# Designing a minibinder for a phage terminase small subunit

The target is a P27 family phage terminase small subunit from Negativicutes.

Target sequence: MTKKEQARTALKQQYVDDLTPLLDTTTDAQRKCVLRILIDKIAYLTVYLEELQKDTLKTGVVVKYDNGGGQTGLRIHPAAQVYTQYSKTLNAALKQLQSFLPADTSTPDALTDFLGTHTVTKKK

Starting binder: SFFIIFKIIQIFMNSMSKDQLKKFRDKIQELIEEVSKGDDDEETIEFLYLLYLILETLNEKINQ

Co-folded model of the target and the binder:
């Protein structure tokens, strides 16, 4: 296992840990199982998108093409196309995650609590 | 490291009504005030940055 692969695995685990508090929104074991699967998928996709974004920024997202007649147009770089597909997949997975959470998890109070559990360990 | 949290918040804000967005903005402002009273360590500064990003997004959505 390379150092790069180890760093990628650690980052994915960090994202899983960031999302794990969402499991506390339900006591249903079946729903928790689905949420764990979605959290794992979302964390994986997020790591992949960040890597693709770094690669795409180096080469540009829009390139010129020539259709052989002197006409020019713009088209999306192939790596940017992969990024767009994964971004759509991530958004769909996030929507699925939301659909498996209780309806009250999208309220202002619920999101504020989610933020609080993530970042404020006020044990100073 | 708050990138994924911000993406979650963005998705959930899309399902909020304008009244809910305004209430969430009030909650974010309260949280900013509370966190700002704490230490100025790196983790706190990064969290405040996330909160200000959320606040900016809320203002955009509320104003359409």
């Amino acid at each position: 296992m390379t150092k790069k692969e180890q760093a990628r695995t650690a980052l994915k685990q960090q994202y899983v840990d960031d999302l794990t508090p969402l499991l506390d929104t339900t006591t249903d074991a079946q729903r928790k199982c689905v949420l764990r699967i979605l959290i794992d998928k979302i964390a994986y996709l997020t790591v992949y998108l960040e890597e693709l974004q770094k690669d795409t920024l180096k080469t540009g997202v829009v390139v010129k093409y020539d259709n052989g007649g002197g006409q020019t147009g713009l088209r999306i770089h192939p790596a940017a196309q992969v990024y767009t597909q994964y971004s759509k997949t991530l958004n769909a997975a996030l929507k699925q995650l939301q659909s498996f959470l209780p309806a009250d998890t999208s309220t202002p109070d619920a999101l504020t609590d989610f933020l609080g559990t993530h970042t404020v360990t006020k044990k100073k | 490291s708050f990138f994924i949290i911000f993406k979650i918040i963005q998705i959930f804000m899309n399902s909020m009504s304008k009244d809910q967005l305004k209430k969430f903005r009030d909650k974010i402002q309260e949280l900013i005030e509370e966190v700002s009273k704490g230490d100025d360590d790196e983790e706190t500064i990064e969290f405040l940055y996330l909160l200000y990003l959320i606040l900016e997004t809320l203002n955009e959505k509320i104003n359409q």

Every structure and outcome here is a computed prediction, with no lab measurement behind it.

## Trial 1: F12Y, M16P, L31F

Problem: Where does this variant stand relative to its parent, the best design so far?

Solution: Far behind in predicted binding, with no reliable pose. In the parent, binder F12 packs against target Q98, L101 and L111, M16 against target P108 and L111, and L31 against target L115. An added hydroxyl, a rigid proline or a bulky ring could each disturb these largely nonpolar contacts.

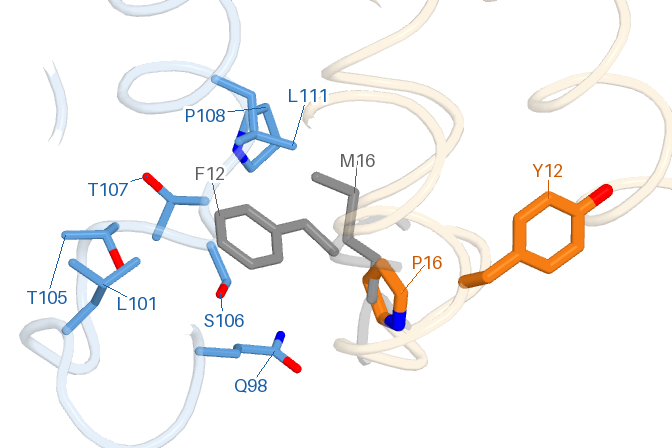
F12Y and M16P overlaid on the parent's pose near target Q98, P108 and L111, with old side chains gray, new ones orange and target residues blue. Here and below, any dashes link polar atoms that lie close in one sampled model; the description keeps to bonds found in a majority of the models.

## Trial 2: K7E, V35N, D39N

Problem: Should this variant be a priority to make?

Solution: No, predicted binding falls sharply, and the pose becomes uncertain. Of these binder residues, only K7 steadily touches the target, at L90. Glutamate shortens its reach and reverses its charge, though the other changes may also matter.

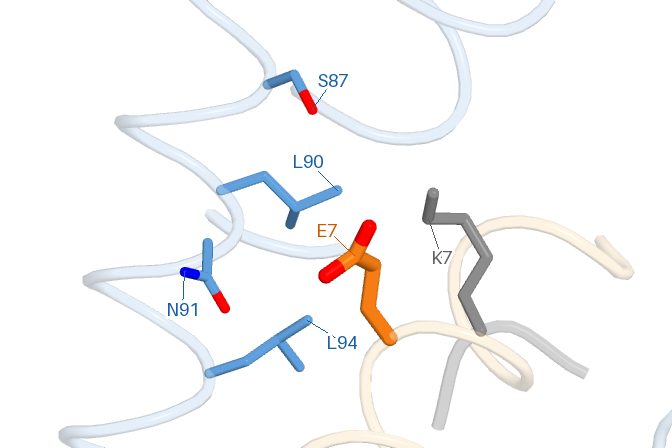
K7E near target S87, L90 and L94.

## Trial 3: K23R, I28M, D39G

Problem: Are these changes bad news for binding?

Solution: No, the prediction is neither good nor bad. On binder helix 2, R23 adds a salt bridge to target D109, and M28 packs against target T112 and L115. Loop position 39 stays out of contact. The extra contacts bring no net gain, so the parent stays.

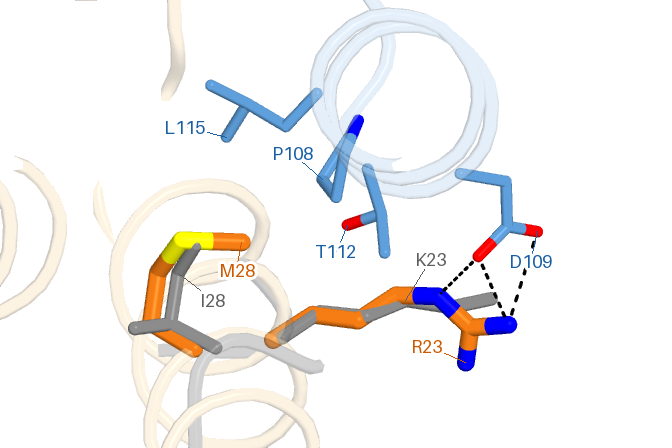
K23R and I28M near target P108, D109, T112 and L115.

## Trial 4: S1R, K7Q, I11W

Problem: Would these changes hurt how the binder sticks?

Solution: Yes, they are predicted to hurt. Binder R1 gains a salt bridge to target D18. W11 keeps target L94, adds N91 and K95, and hydrogen-bonds to Q98. However, Q7 only grazes target L90, a loss that may outweigh those gains.

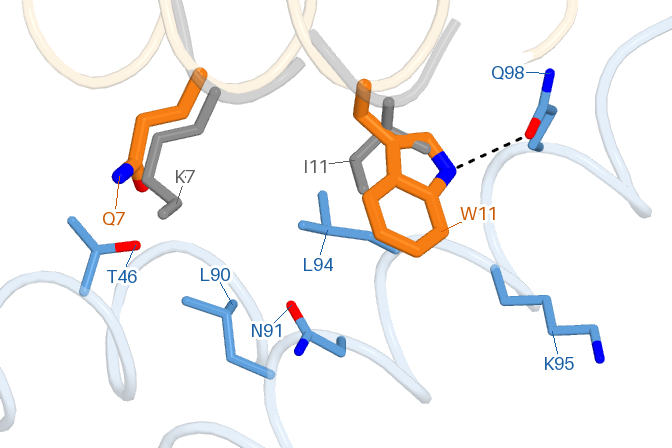
I11W and K7Q near target L90, L94 and Q98.

## Trial 5: I4M, I11P, K27R

Problem: Do these changes leave affinity intact?

Solution: No, predicted affinity drops steeply, with no dependable pose. In the parent, binder I4 nestles among target Y15, D18, L19, I42 and T46, and K27 pairs with target D109. Proline at 11 is a plausible culprit, since it breaks backbone hydrogen bonding within helix 1.

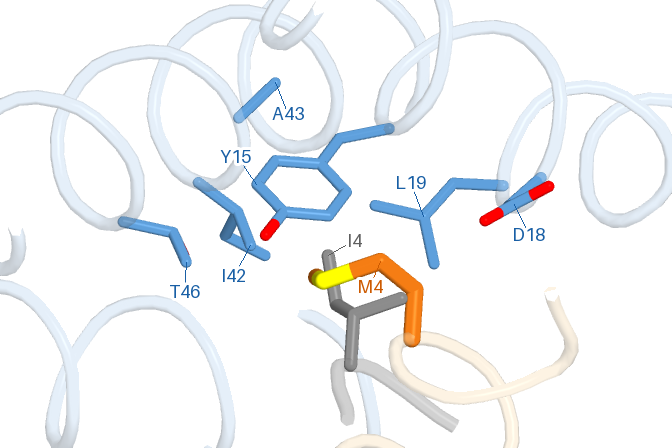
I4M near target Y15, L19, I42 and T46.

## Trial 6: I11N, S15T, I28F

Problem: How does this variant compare with the parent?

Solution: It is predicted to trail badly, and its placement is unclear. Asparagine puts a polar group where binder I11 meets target L94. Threonine might also upset the hydrogen bond from binder S15 to target Q98.

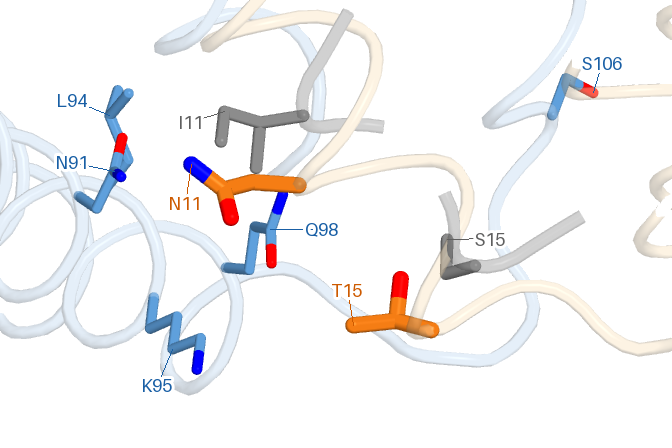
I11N and S15T near target L94 and Q98.

## Trial 7: I8M, F12N, Q20R

Problem: Does this variant deserve priority?

Solution: No, modelled binding is much weaker, without a trustworthy pose. Losing the binder's F12 ring probably strips packing from target L101 and L111. The changes at I8, against target L19 and L94, and Q20, against target P108, may contribute.

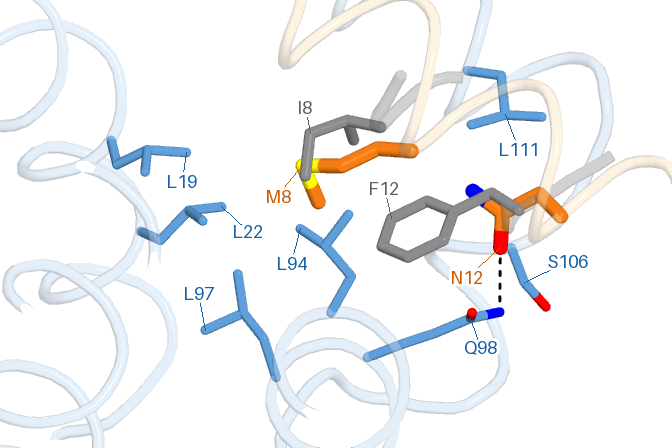
F12N and I8M near target L19, L94 and L111.

## Trial 8: I4T, F47Y, L51Y

Problem: Is this combination bad news?

Solution: Yes, very bad by prediction, and no clear pose emerges. Each change adds a hydroxyl to a nonpolar binder side chain: I4 beside target Y15 and L19, and F47 and L51 on helix 3 near target L115. Burying unpaired hydroxyls could be costly.

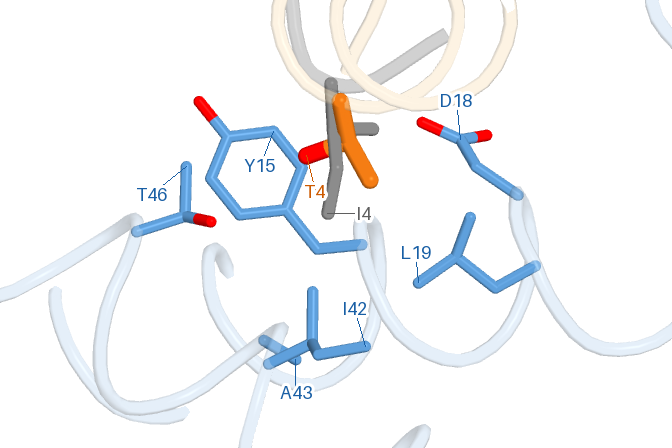
I4T overlaid on the parent's pose near target Y15, L19 and I42.

## Trial 9: K7A, I9Y, F47W

Problem: Would these changes weaken binding?

Solution: Yes, severely in the prediction, leaving the pose unresolved. Alanine removes most of the binder side chain that reaches target L90. Larger rings at binder positions 9 and 47 may crowd target L115, which both touch in the parent.

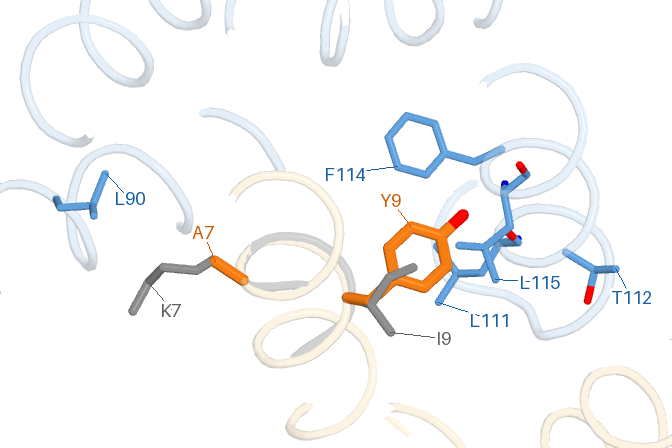
I9Y and K7A overlaid on the parent's pose near target L90, L111 and L115.

## Trial 10: L31M

Problem: Does L31M preserve affinity?

Solution: Yes, predicted affinity is intact. On binder helix 2, methionine packs against target L115 as leucine does, suggesting that either nonpolar chain suits this spot. The parent is retained.

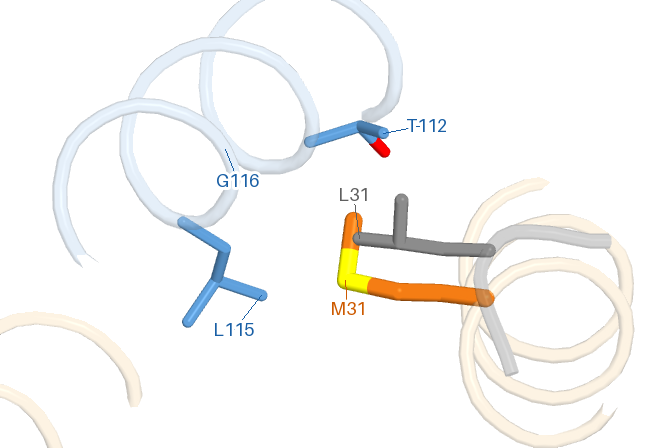
L31M near target T112, L115 and G116.

## Trial 11: I4N, I5L, F24L

Problem: Where does this variant stand against the parent?

Solution: Far behind in predicted binding, with no credible pose. Asparagine makes binder position 4 polar beside target L19 and I42. The other changes reshape the side chain against target H118 and remove a ring from target P108 and L111. Their effects cannot be separated.

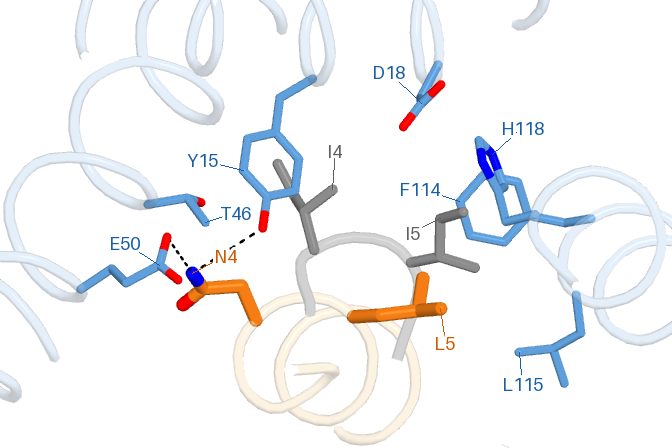
I4N and I5L near target Y15, T46 and H118.

## Trial 12: K7Q

Problem: Should K7Q be prioritized?

Solution: No, predicted binding falls. Binder Q7 loses target L90 and only brushes L94, while binder F3 loses target E50. Lysine's long carbon chain, and perhaps its charge, seems to help seat helix 1. This change could also account for the decline in trial 4.

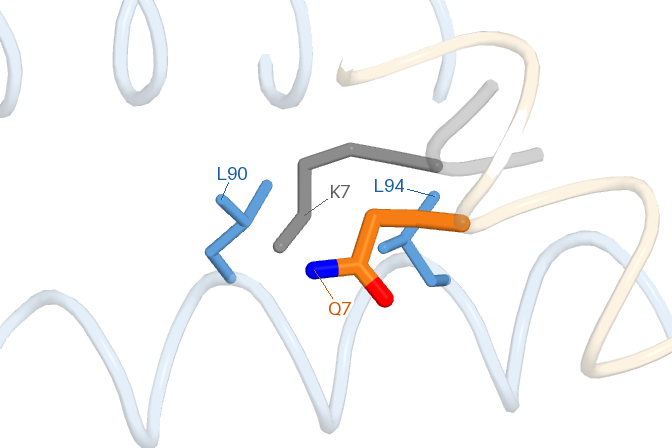
K7Q near target L90 and L94.

## Trial 13: I11V

Problem: Is I11V bad news for binding?

Solution: No, it is predicted to be good news, and this variant becomes the parent. Binder V11 keeps target L94 and adds N91 and K95. Binder F12 gains target L97 and a backbone hydrogen bond to Q98, although I8 loses target L94 and F47 loses target L115. Trimming one carbon while staying nonpolar may let helix 1 settle more snugly.

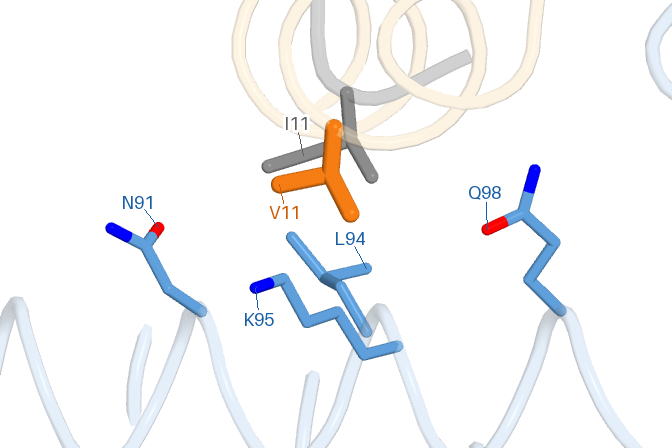
I11V near target N91, L94, K95 and Q98.

## Trial 14: L51V

Problem: Would L51V hurt binding?

Solution: No, it likely has no real effect on predicted binding. Binder L51 only skims target L115, so the shorter valine gives up little by losing touch. The parent stays.

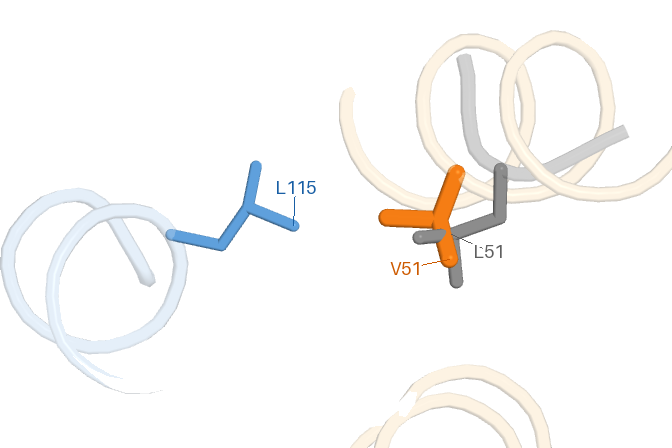
L51V near target L115.

## Trial 15: I4L, F12M, F24A

Problem: Does affinity survive these changes?

Solution: No, computed affinity drops sharply. Binder L4 loses target T46, and A24 loses target L111. M12 keeps target L111 and gains F114, but gives up L97, Q98 and L101. Removing both rings probably leaves this nonpolar surface poorly covered.

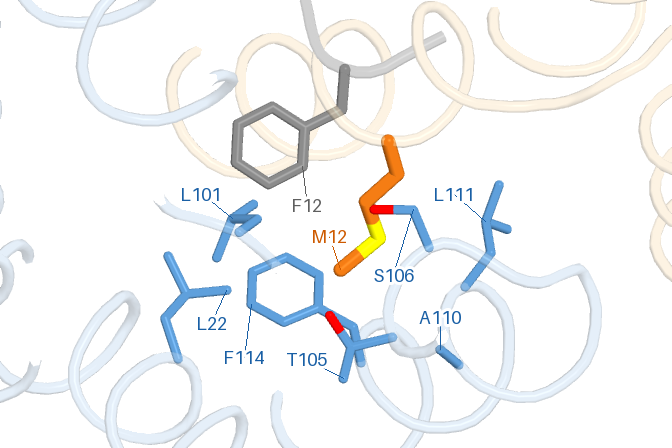
F12M near target L101, L111 and F114.

## Trial 16: F3K, I4M, E34F

Problem: Is this variant ahead of the parent, behind it or level?

Solution: Far behind, by prediction. Binder K3 trades packing against target T46 and E50 for a salt bridge to E50. M4 touches more of the target and F34 hardly any, while binder K7, V11 and F12 each lose a contact. The salt bridge may be a poor substitute for the ring.

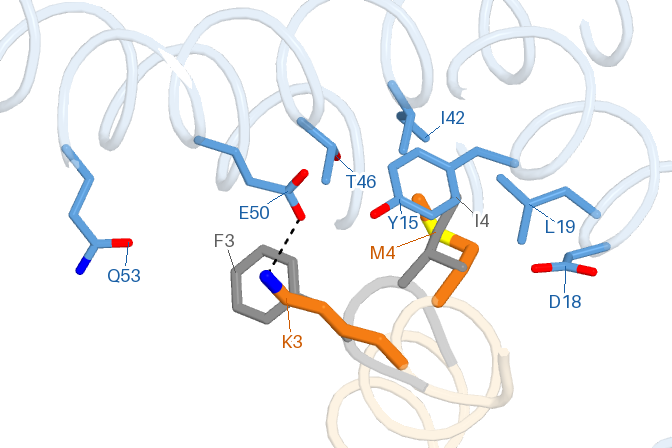
I4M and F3K near target Y15, T46 and E50.

## Trial 17: F12I

Problem: Should F12I be high on the list to make?

Solution: No, predicted binding falls steeply. Binder I12 touches target S106 and L111 but loses L97, L101 and Q98, including the backbone hydrogen bond. Being nonpolar is apparently not enough here: phenylalanine's flat ring seems to span a pocket that isoleucine cannot fill.

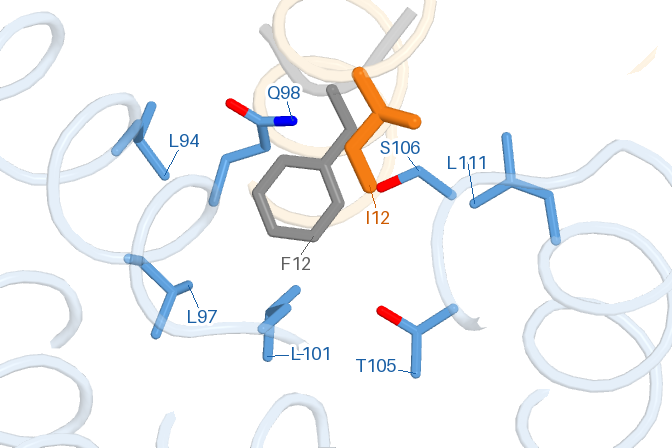
F12I near target L97, Q98, L101 and L111.

## Trial 18: I8V, K23R, L31M

Problem: Do these changes spell trouble for binding?

Solution: No, predicted binding improves, and all three carry forward. Binder V8 keeps target F114 but releases L19, R23 stays on target P108, and M31 reaches target L115, which L31 does not steadily touch in this parent. K23R and L31M appeared in neutral trials on the earlier parent, hinting that the smaller V8 helps, but no variant isolates it.

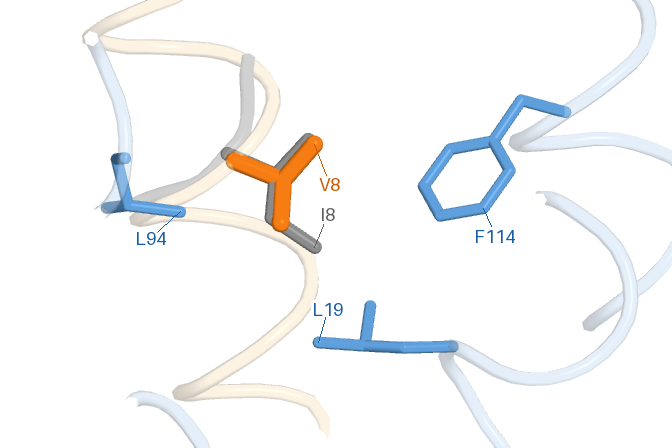
I8V near target L19, L94 and F114.

## Trial 19: I4L, N14D, F47S

Problem: Would these changes loosen the binder's hold?

Solution: No, little effect is predicted, so the parent stays. Binder L4 keeps target Y15 and L19 but loses D18 and T46. S47 still touches target T119 and adds a hydrogen bond to the backbone of V120, which may compensate. D14 makes no steady contact.

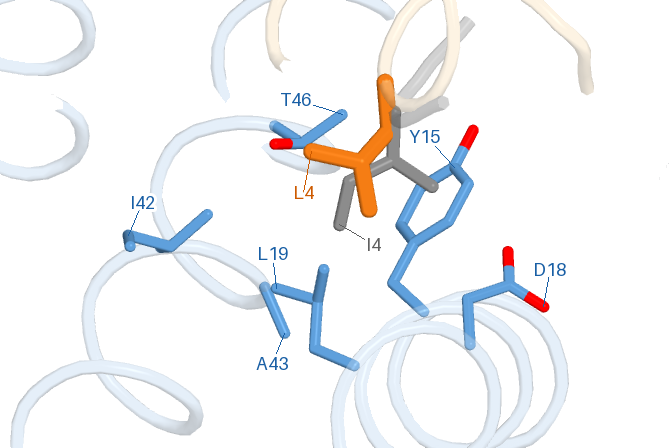
I4L near target Y15, D18, L19 and T46.

## The resulting design

The best design comes from trial 18 and carries I8V, I11V, K23R and L31M. It is predicted to bind far better than the starting binder, with a confidently modelled interface.

Final binder: SFFIIFKVIQVFMNSMSKDQLKRFRDKIQEMIEEVSKGDDDEETIEFLYLLYLILETLNEKINQ

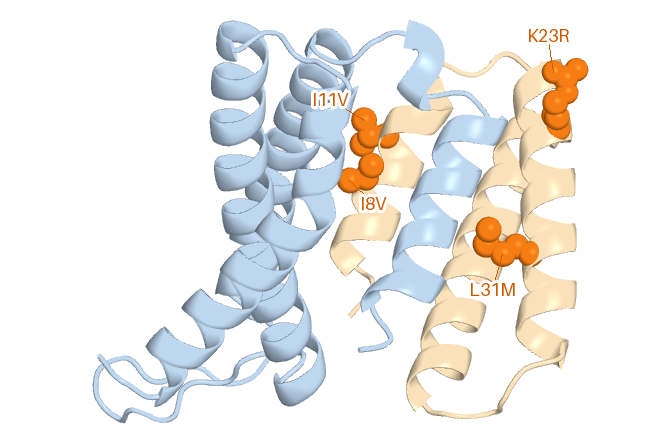
The final complex, with the target pale blue, the binder pale orange and changed side chains as orange spheres.

## What this target wants

The predictions favor a largely nonpolar face on binder helix 1. F12 is the clearest requirement, filling the space among target L97, Q98, L101 and L111. Valine suits position 11, against target L94 and K95, and fits position 8, against target F114. Keep lysine at 7 for target L90. The best design also retains F3 against target T46 and E50, and I4 against target Y15 and L19, where leucine appears tolerable.

Binder I9, M16, F24 and M31 together cover target P108, L111 and L115 with nonpolar side chains. Polar support comes from binder S15, which hydrogen-bonds to target Q98, and K27, which forms a salt bridge with target D109. Helix 3 seems more forgiving, accepting smaller residues at 47 and 51.

The predictions argue against replacing F12 or shortening K7. Proline in helix 1 and polar residues at 4 or 11 also look risky, though these appear only alongside other changes. Added contacts and salt bridges do not reliably improve predicted binding, and a slightly smaller side chain can fit better.